# Designing a minibinder for the biotin carboxyl carrier protein

The target is the biotin carboxyl carrier protein of bacterial acetyl-CoA carboxylase.

Target sequence: MREGTVTEMDVAFGSVSIHLSGGSSVQRAQAASETTTSTTAHDIEVAAGEAEHVVTSPMIGTFYASPSPGELAFVEVGDQVEAGQVIGIIEAMKIMNEITADRGGVVTAVLVDSGQAVEYGSPLIRLRAAS

Starting binder sequence: GPPPGAEYYRQYRERYEELEEAFLAYRENGNRAALEFLLNYFADDEDYEDAARVVRNLERFARDNGLPEEEFRRLERLSRFVEDLRELLREARQ

Structure prediction before any mutation:
Amino acid sequence: MREGTVTEMDVAFGSVSIHLSGGSSVQRAQAASETTTSTTAHDIEVAAGEAEHVVTSPMIGTFYASPSPGELAFVEVGDQVEAGQVIGIIEAMKIMNEITADRGGVVTAVLVDSGQAVEYGSPLIRLRAAS
Amino acid sequence: GPPPGAEYYRQYRERYEELEEAFLAYRENGNRAALEFLLNYFADDEDYEDAARVVRNLERFARDNGLPEEEFRRLERLSRFVEDLRELLREARQ
């Protein structure tokens, strides 16, 4: 069985047929254009409110940071991610949905723990524009 | 573009429809495969609580996005369905 956002099962119940399907992707259409010039404090990485973005949950569920227990996390602080790259899984009602970054950047924080309940709008990761 | 969460709204709605079909197959026809499916799907109390939470989230989404009155009536039925399902399965486990 392939892990991911798609699960399909046909079960027959007398004269009733049931199809279980899951899976989805978060549509991202972020076209925010921000100035990336600006002098920043030397040595100090400060969230200066410029070029930072928080990827939020599109749904309620339980967040998982890796494809299965014991495997490497989809992303870690310091990783470069691209728009559409999977950053985690959110599960509810036995549906596993791969959650993707809505823009590219460098992960500056992971704002949610694996196994943590999340809601629509819950912060998941913070990105800084990489260029 | 579509409001955030629209695809997940539809996906969960479809899942509840599948659960309702299984519920009726067991309740009305004694379909044991449907019962086994439901018992495996709702293994502990947390599974019912998740289902109830998801319905409330769907109601919030419908409200925030101005969905038709027909959808709200359907969501009200889903809330009652989750409670009916819990009761039915509790009796089946005896």

All structures and binding effects here are computed predictions, not experimental measurements.

## Design 1

If the binder takes glutamine in place of Leu19 and phenylalanine in place of Val54, its complex with the target is predicted to form less readily. These positions lie in helices 1 and 3. Neither this design nor the start can be placed reliably on the target, so contacts cannot explain the drop. The start remains the running best.

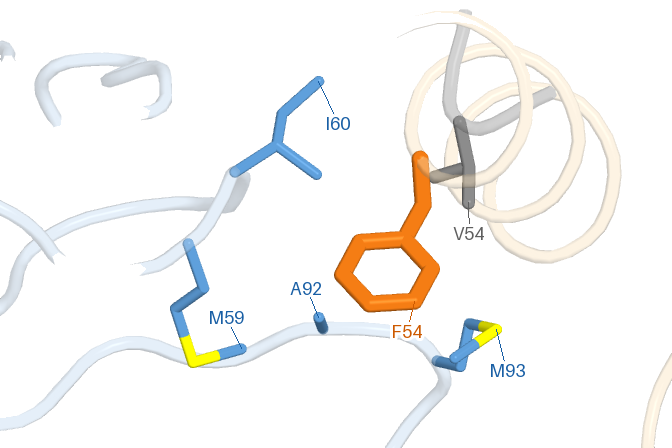
Phenylalanine in place of binder Val54 near target Met59, Ile60, Ala92 and Met93, with the old side chain gray, the new one orange and target residues blue. Throughout, dashed lines are the polar contacts of just the one model drawn; the description keeps to bonds found in a majority of the models.

## Design 2

A loop mutation, leucine in place of the binder's Asn31, weakens predicted binding. A polar side chain becomes greasy, but the docking is uncertain both before and after, leaving no interface explanation. Asn31 stays.

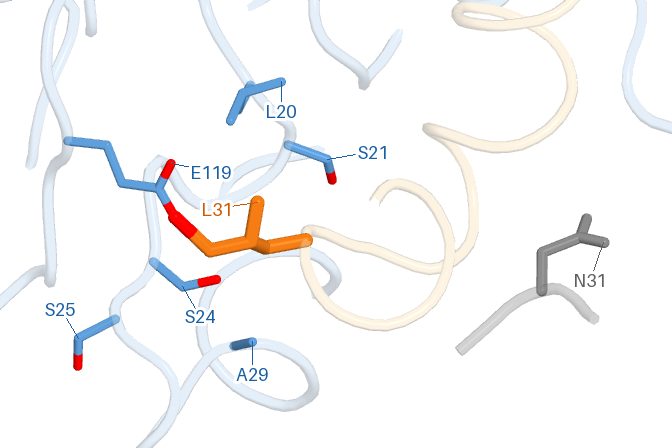
Leucine in place of binder Asn31, with target Leu20, Ser21, Ser24, Ser25, Ala29 and Glu119.

## Design 3

As for phenylalanine in place of Leu19, the binder is expected to bind better. The model now settles on a definite arrangement, with this helix 1 ring against target Met93. Methionine's flexible, sulfur-containing side chain pairs well with aromatic faces, so the ring plausibly offers a better resting surface than leucine. This becomes the running best.

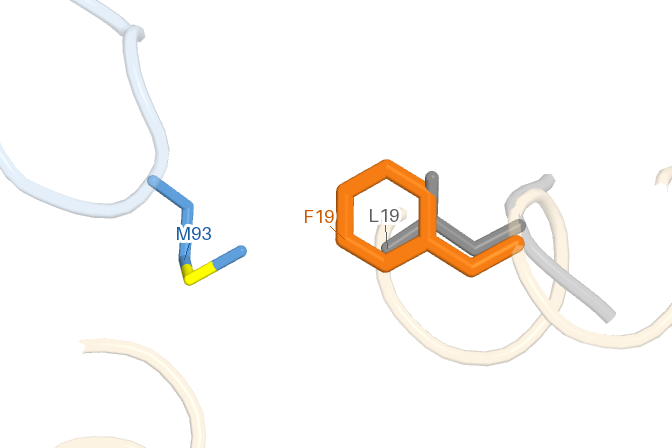
Phenylalanine in place of binder Leu19, with target Met93.

## Design 4

With phenylalanine in place of Tyr8 in helix 1, the complex is predicted to form about as readily. The ring keeps its contacts with target Pro58, Met59 and Asn97 and adds Ile99. However, the binder shifts, losing the hydrogen bond from its Gln11 to target Asn97 and the contact from its Tyr41 to target Met93. Gains and losses may cancel, and Tyr8 stays for now.

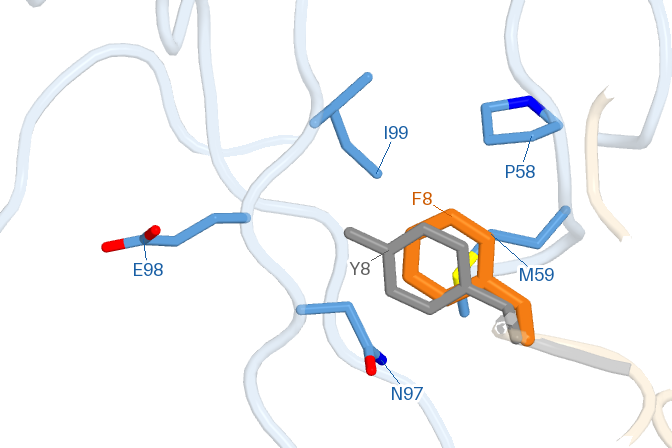
Phenylalanine in place of binder Tyr8, with target Pro58, Met59, Asn97, Glu98 and Ile99.

## Design 5

A paired mutation in helices 1 and 3, leucine in place of Phe19 and methionine in place of Ala51, weakens modelled binding. Both original residues touch target Met93, and without them the docking becomes uncertain again. Undoing Design 3 is a plausible cause, though this pair cannot separate the two effects. Neither is kept.

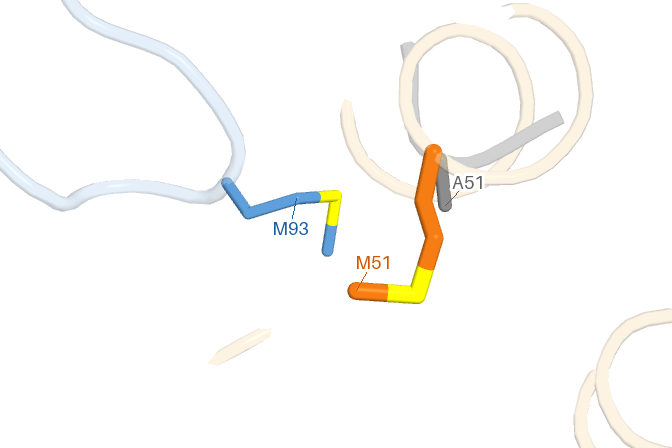
Methionine in place of binder Ala51, with target Met93.

## Design 6

As for glutamate in place of Asp47, the binder is predicted to bind far worse. Asp47, in helix 3, forms a salt bridge with target Lys94. Glutamate keeps the charge and adds just one methylene, yet no dependable complex emerges. The site seems to need the carboxylate at a particular reach, so Asp47 stays.

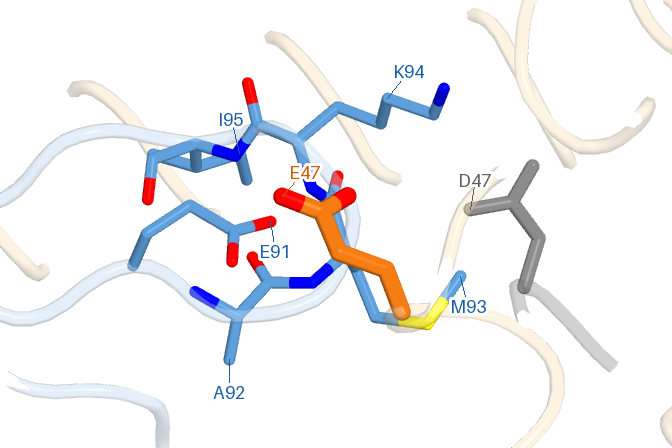
Glutamate in place of binder Asp47, with target Glu91, Ala92, Met93, Lys94 and Ile95.

## Design 7

If the binder takes leucine in place of Arg15, the complex is expected to form more readily. The helix 1 arginine lies against target Ile95, whereas leucine only grazes Ile95 and Met93 as the binder repositions. Tighter contact therefore does not explain the gain; removing a charge beside a hydrophobic patch might. Leu15 joins Phe19 in the running best.

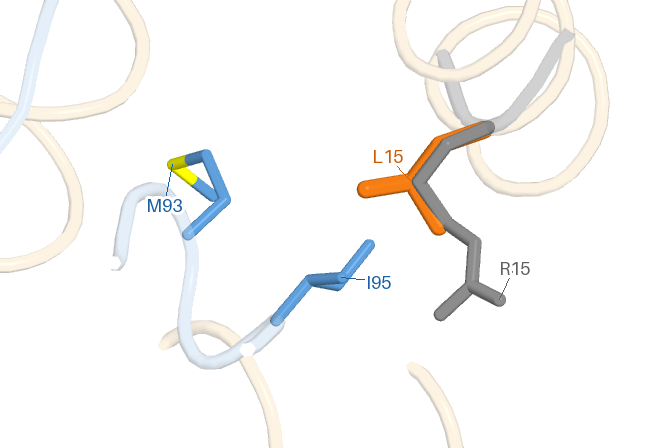
Leucine in place of binder Arg15, with target Met93 and Ile95.

## Design 8

A helix 1 mutation, phenylalanine in place of Tyr12, weakens predicted binding. Tyrosine nestles among target Met59, Ala92, Met93 and Ile95, and hydrogen-bonds to both Asn97 and the backbone of Ala92. Phenylalanine loses both bonds and the Ile95 contact as the binder shifts. The hydroxyl apparently satisfies polar groups within an otherwise greasy site, and Tyr12 is retained.

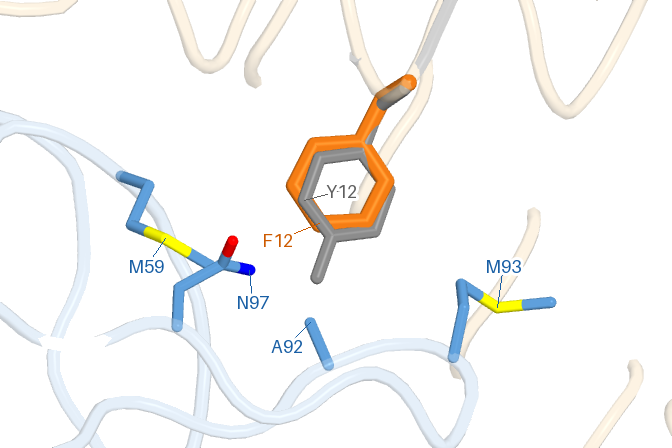
Phenylalanine in place of binder Tyr12, with target Met59, Ala92, Met93 and Asn97.

## Design 9

As for glycine in place of Phe42, the binder ends up binding far worse in the prediction. This loop phenylalanine is another ring touching target Met93, and without it the binder has no reliable placement. Glycine removes that surface and may also loosen the loop leading toward binder Asp47. Phe42 stays.

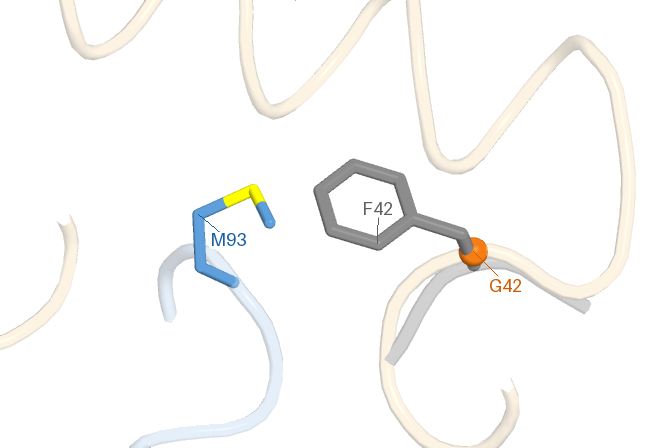
Glycine in place of binder Phe42, with target Met93.

## Design 10

With tryptophan in place of Tyr12 and isoleucine in place of Arg13, both in helix 1, the complex is predicted to form far less readily. The model can no longer dock the binder with confidence. Tryptophan is bulkier and lacks tyrosine's hydroxyl, while Arg13 has no consistent target contact to lose. That makes position 12 the likelier cause, but neither mutation is isolated, and both are dropped.

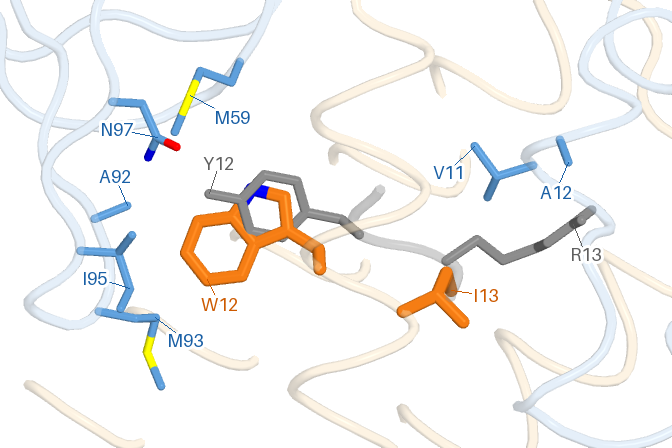
Tryptophan in place of binder Tyr12 and isoleucine in place of Arg13, with target residues including Met59, Ala92, Met93, Ile95 and Asn97.

## Design 11

A helix 3 mutation, phenylalanine in place of Asn57, greatly strengthens predicted binding. Asparagine touches only target Ile60, while the ring spans Met59, Ile60 and Tyr120. Covering this hydrophobic patch likely drives the gain. It comes despite a shift that breaks the salt bridge from binder Arg60 to target Glu119 and brings binder Asp50 near the like-charged target Glu91. Phe57 enters the running best.

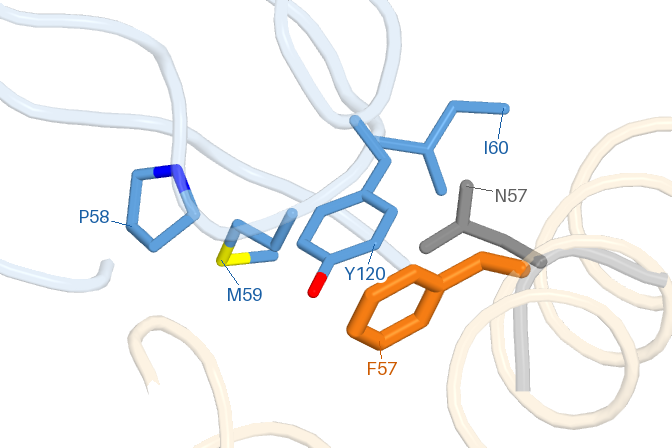
Phenylalanine in place of binder Asn57, with target Pro58, Met59, Ile60 and Tyr120.

## Design 12

As for methionine in place of Ala51, this time alone, the binder is expected to bind about as well as before. Either side chain touches target Met93 from helix 3, and a shift brings binder Tyr16 against Met93 too, without clear benefit. This points toward the loss of Phe19 as the trouble in Design 5, although the background has changed. Ala51 stays.

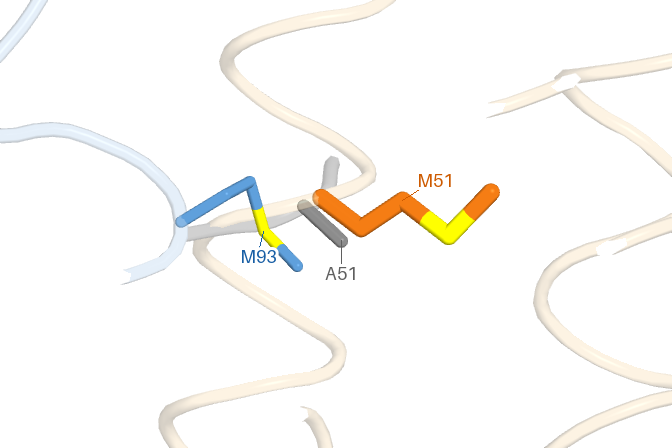
Methionine in place of binder Ala51, with target Met93.

## Design 13

If the binder takes phenylalanine in place of Tyr8 and aspartate in place of Glu14, both in helix 1, the complex is predicted to form more readily. Ring 8 still meets target Pro58, Met59, Asn97 and Ile99, but gives up the hydrogen bond tyrosine now makes to the backbone of Glu98. The binder shifts, and its Tyr41 leaves target Lys94. Neither acid at position 14 holds a lasting target contact.

These contacts do not explain the gain, and since Phe8 alone made little difference in an earlier background, neither mutation can take the credit. Both enter the running best.

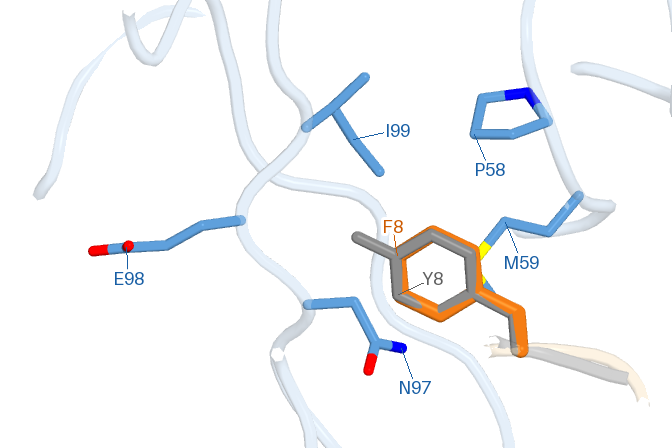
Phenylalanine in place of binder Tyr8, with target Pro58, Met59, Asn97, Glu98 and Ile99.

## Design 14

A helix 3 mutation, leucine in place of Ala51, weakens modelled binding. The contact with target Met93 persists, but the binder moves. Size alone is a poor explanation, because methionine is tolerated in Design 12. Branched leucine may fit less easily than a flexible, unbranched chain. Ala51 is kept.

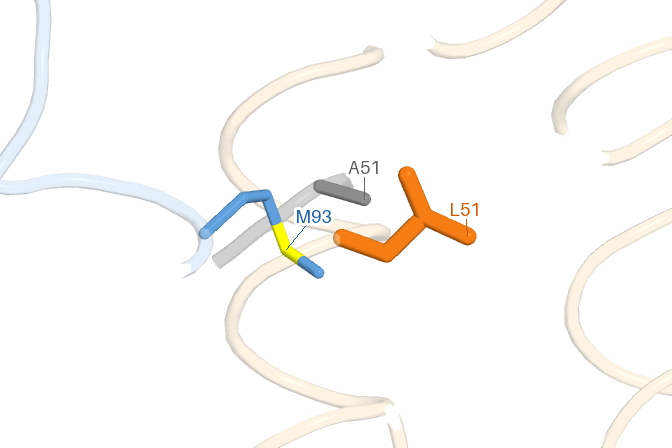
Leucine in place of binder Ala51, with target Met93.

## Design 15

As for asparagine in place of Asp47, the binder is predicted to bind far worse. Asparagine has nearly the same shape but no charge, so the salt bridge to target Lys94 disappears, and the shifted helix 3 residue merely brushes Met93 and Lys94. Together with Design 6, this suggests that both charge and length matter. Asp47 stays.

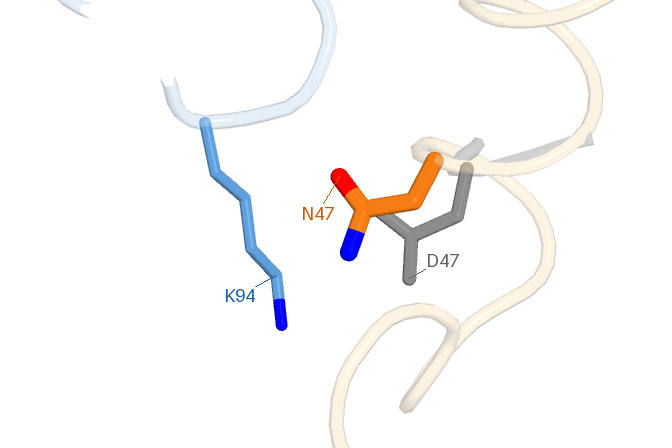
Asparagine in place of binder Asp47, with target Lys94.

## Design 16

With methionine in place of Phe8 and arginine in place of Tyr16, the complex is expected to form far less readily. Helix 1 loses two rings, one against target Pro58, Met59, Asn97 and Ile99, the other against Met93, and the docking becomes unreliable. Losing flat surfaces or adding a charge near Met93 could each hurt, but the effects cannot be separated. Neither mutation is kept.

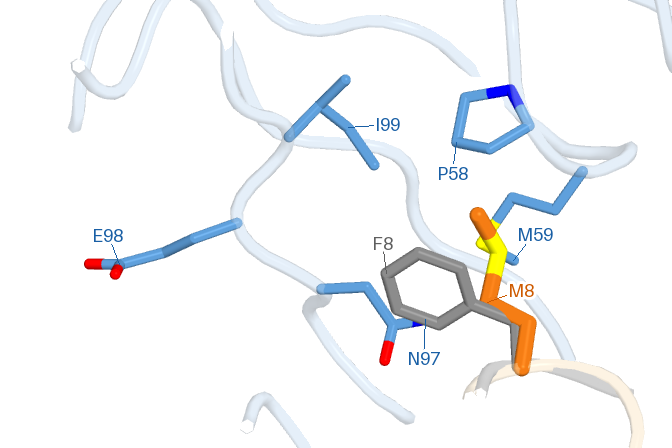
Methionine in place of binder Phe8, with target Pro58, Met59, Asn97, Glu98 and Ile99.

## Design 17

A helix 3 mutation, methionine in place of Phe61, weakens predicted binding. Methionine still touches target Tyr120, but the binder shifts. Its Arg60 loses both side-chain contact with Tyr120 and a hydrogen bond to that residue's backbone, and its Asn65 loses a hydrogen bond to Tyr120 too. A new contact between binder Pro4 and target Pro58 does not compensate. The rigid ring probably keeps its neighbors aligned, and Phe61 stays.

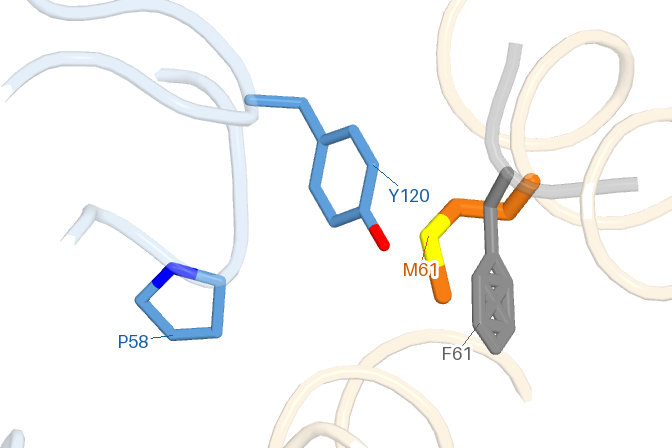
Methionine in place of binder Phe61, with target Pro58 and Tyr120.

## Design 18

As for aspartate in place of Ala43, the binder is expected to bind about as well as before. The binder shifts, but either loop residue only skims target Lys94, and no new salt bridge forms. An acid simply lying near the lysine seems insufficient. Ala43 stays.

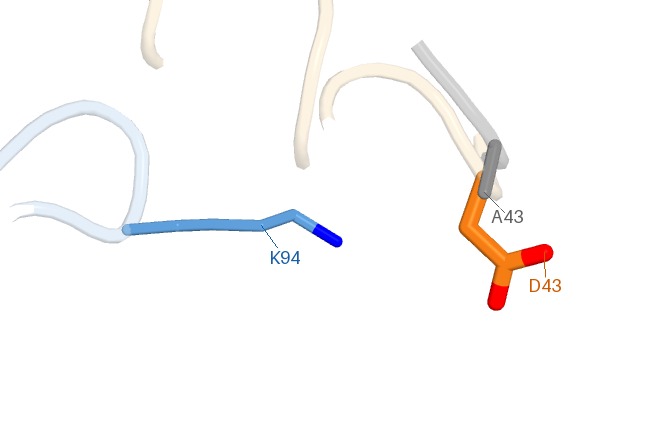
Aspartate in place of binder Ala43, with target Lys94.

## What the predictions favor

The best overall is Design 13, which carries Phe8, Asp14, Leu15, Phe19 and Phe57. It has a confidently modelled interface and is predicted to bind far better than the start.

Final binder sequence: GPPPGAEFYRQYRDLYEEFEEAFLAYRENGNRAALEFLLNYFADDEDYEDAARVVRFLERFARDNGLPEEEFRRLERLSRFVEDLRELLREARQ

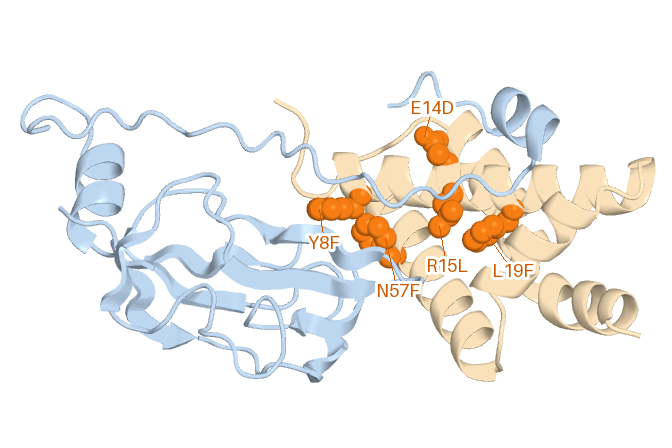
The whole final complex, with the target pale blue, the binder pale orange and side chains that differ from the start as orange spheres.

The predictions favor a largely hydrophobic surround for target Met93, supplied by binder Tyr12, Tyr16, Phe19, Phe42, Ala51 and Val54. Rings suit positions 19 and 42, alanine suffices at 51, and leucine is preferred to arginine at nearby 15. Binder Phe57 covers target Met59, Ile60 and Tyr120, while Phe61 meets Tyr120 alongside the hydrogen bonds from binder Arg60 and Asn65. Either aromatic residue tried at position 8 can cover target Pro58, Met59 and Ile99.

Two polar anchors appear to need exact chemistry: tyrosine at binder position 12 for target Asn97 and the Ala92 backbone, and aspartate at 47 for target Lys94. The predictions argue against even conservative swaps at these anchors, against removing the interface rings, and against branched leucine at 51.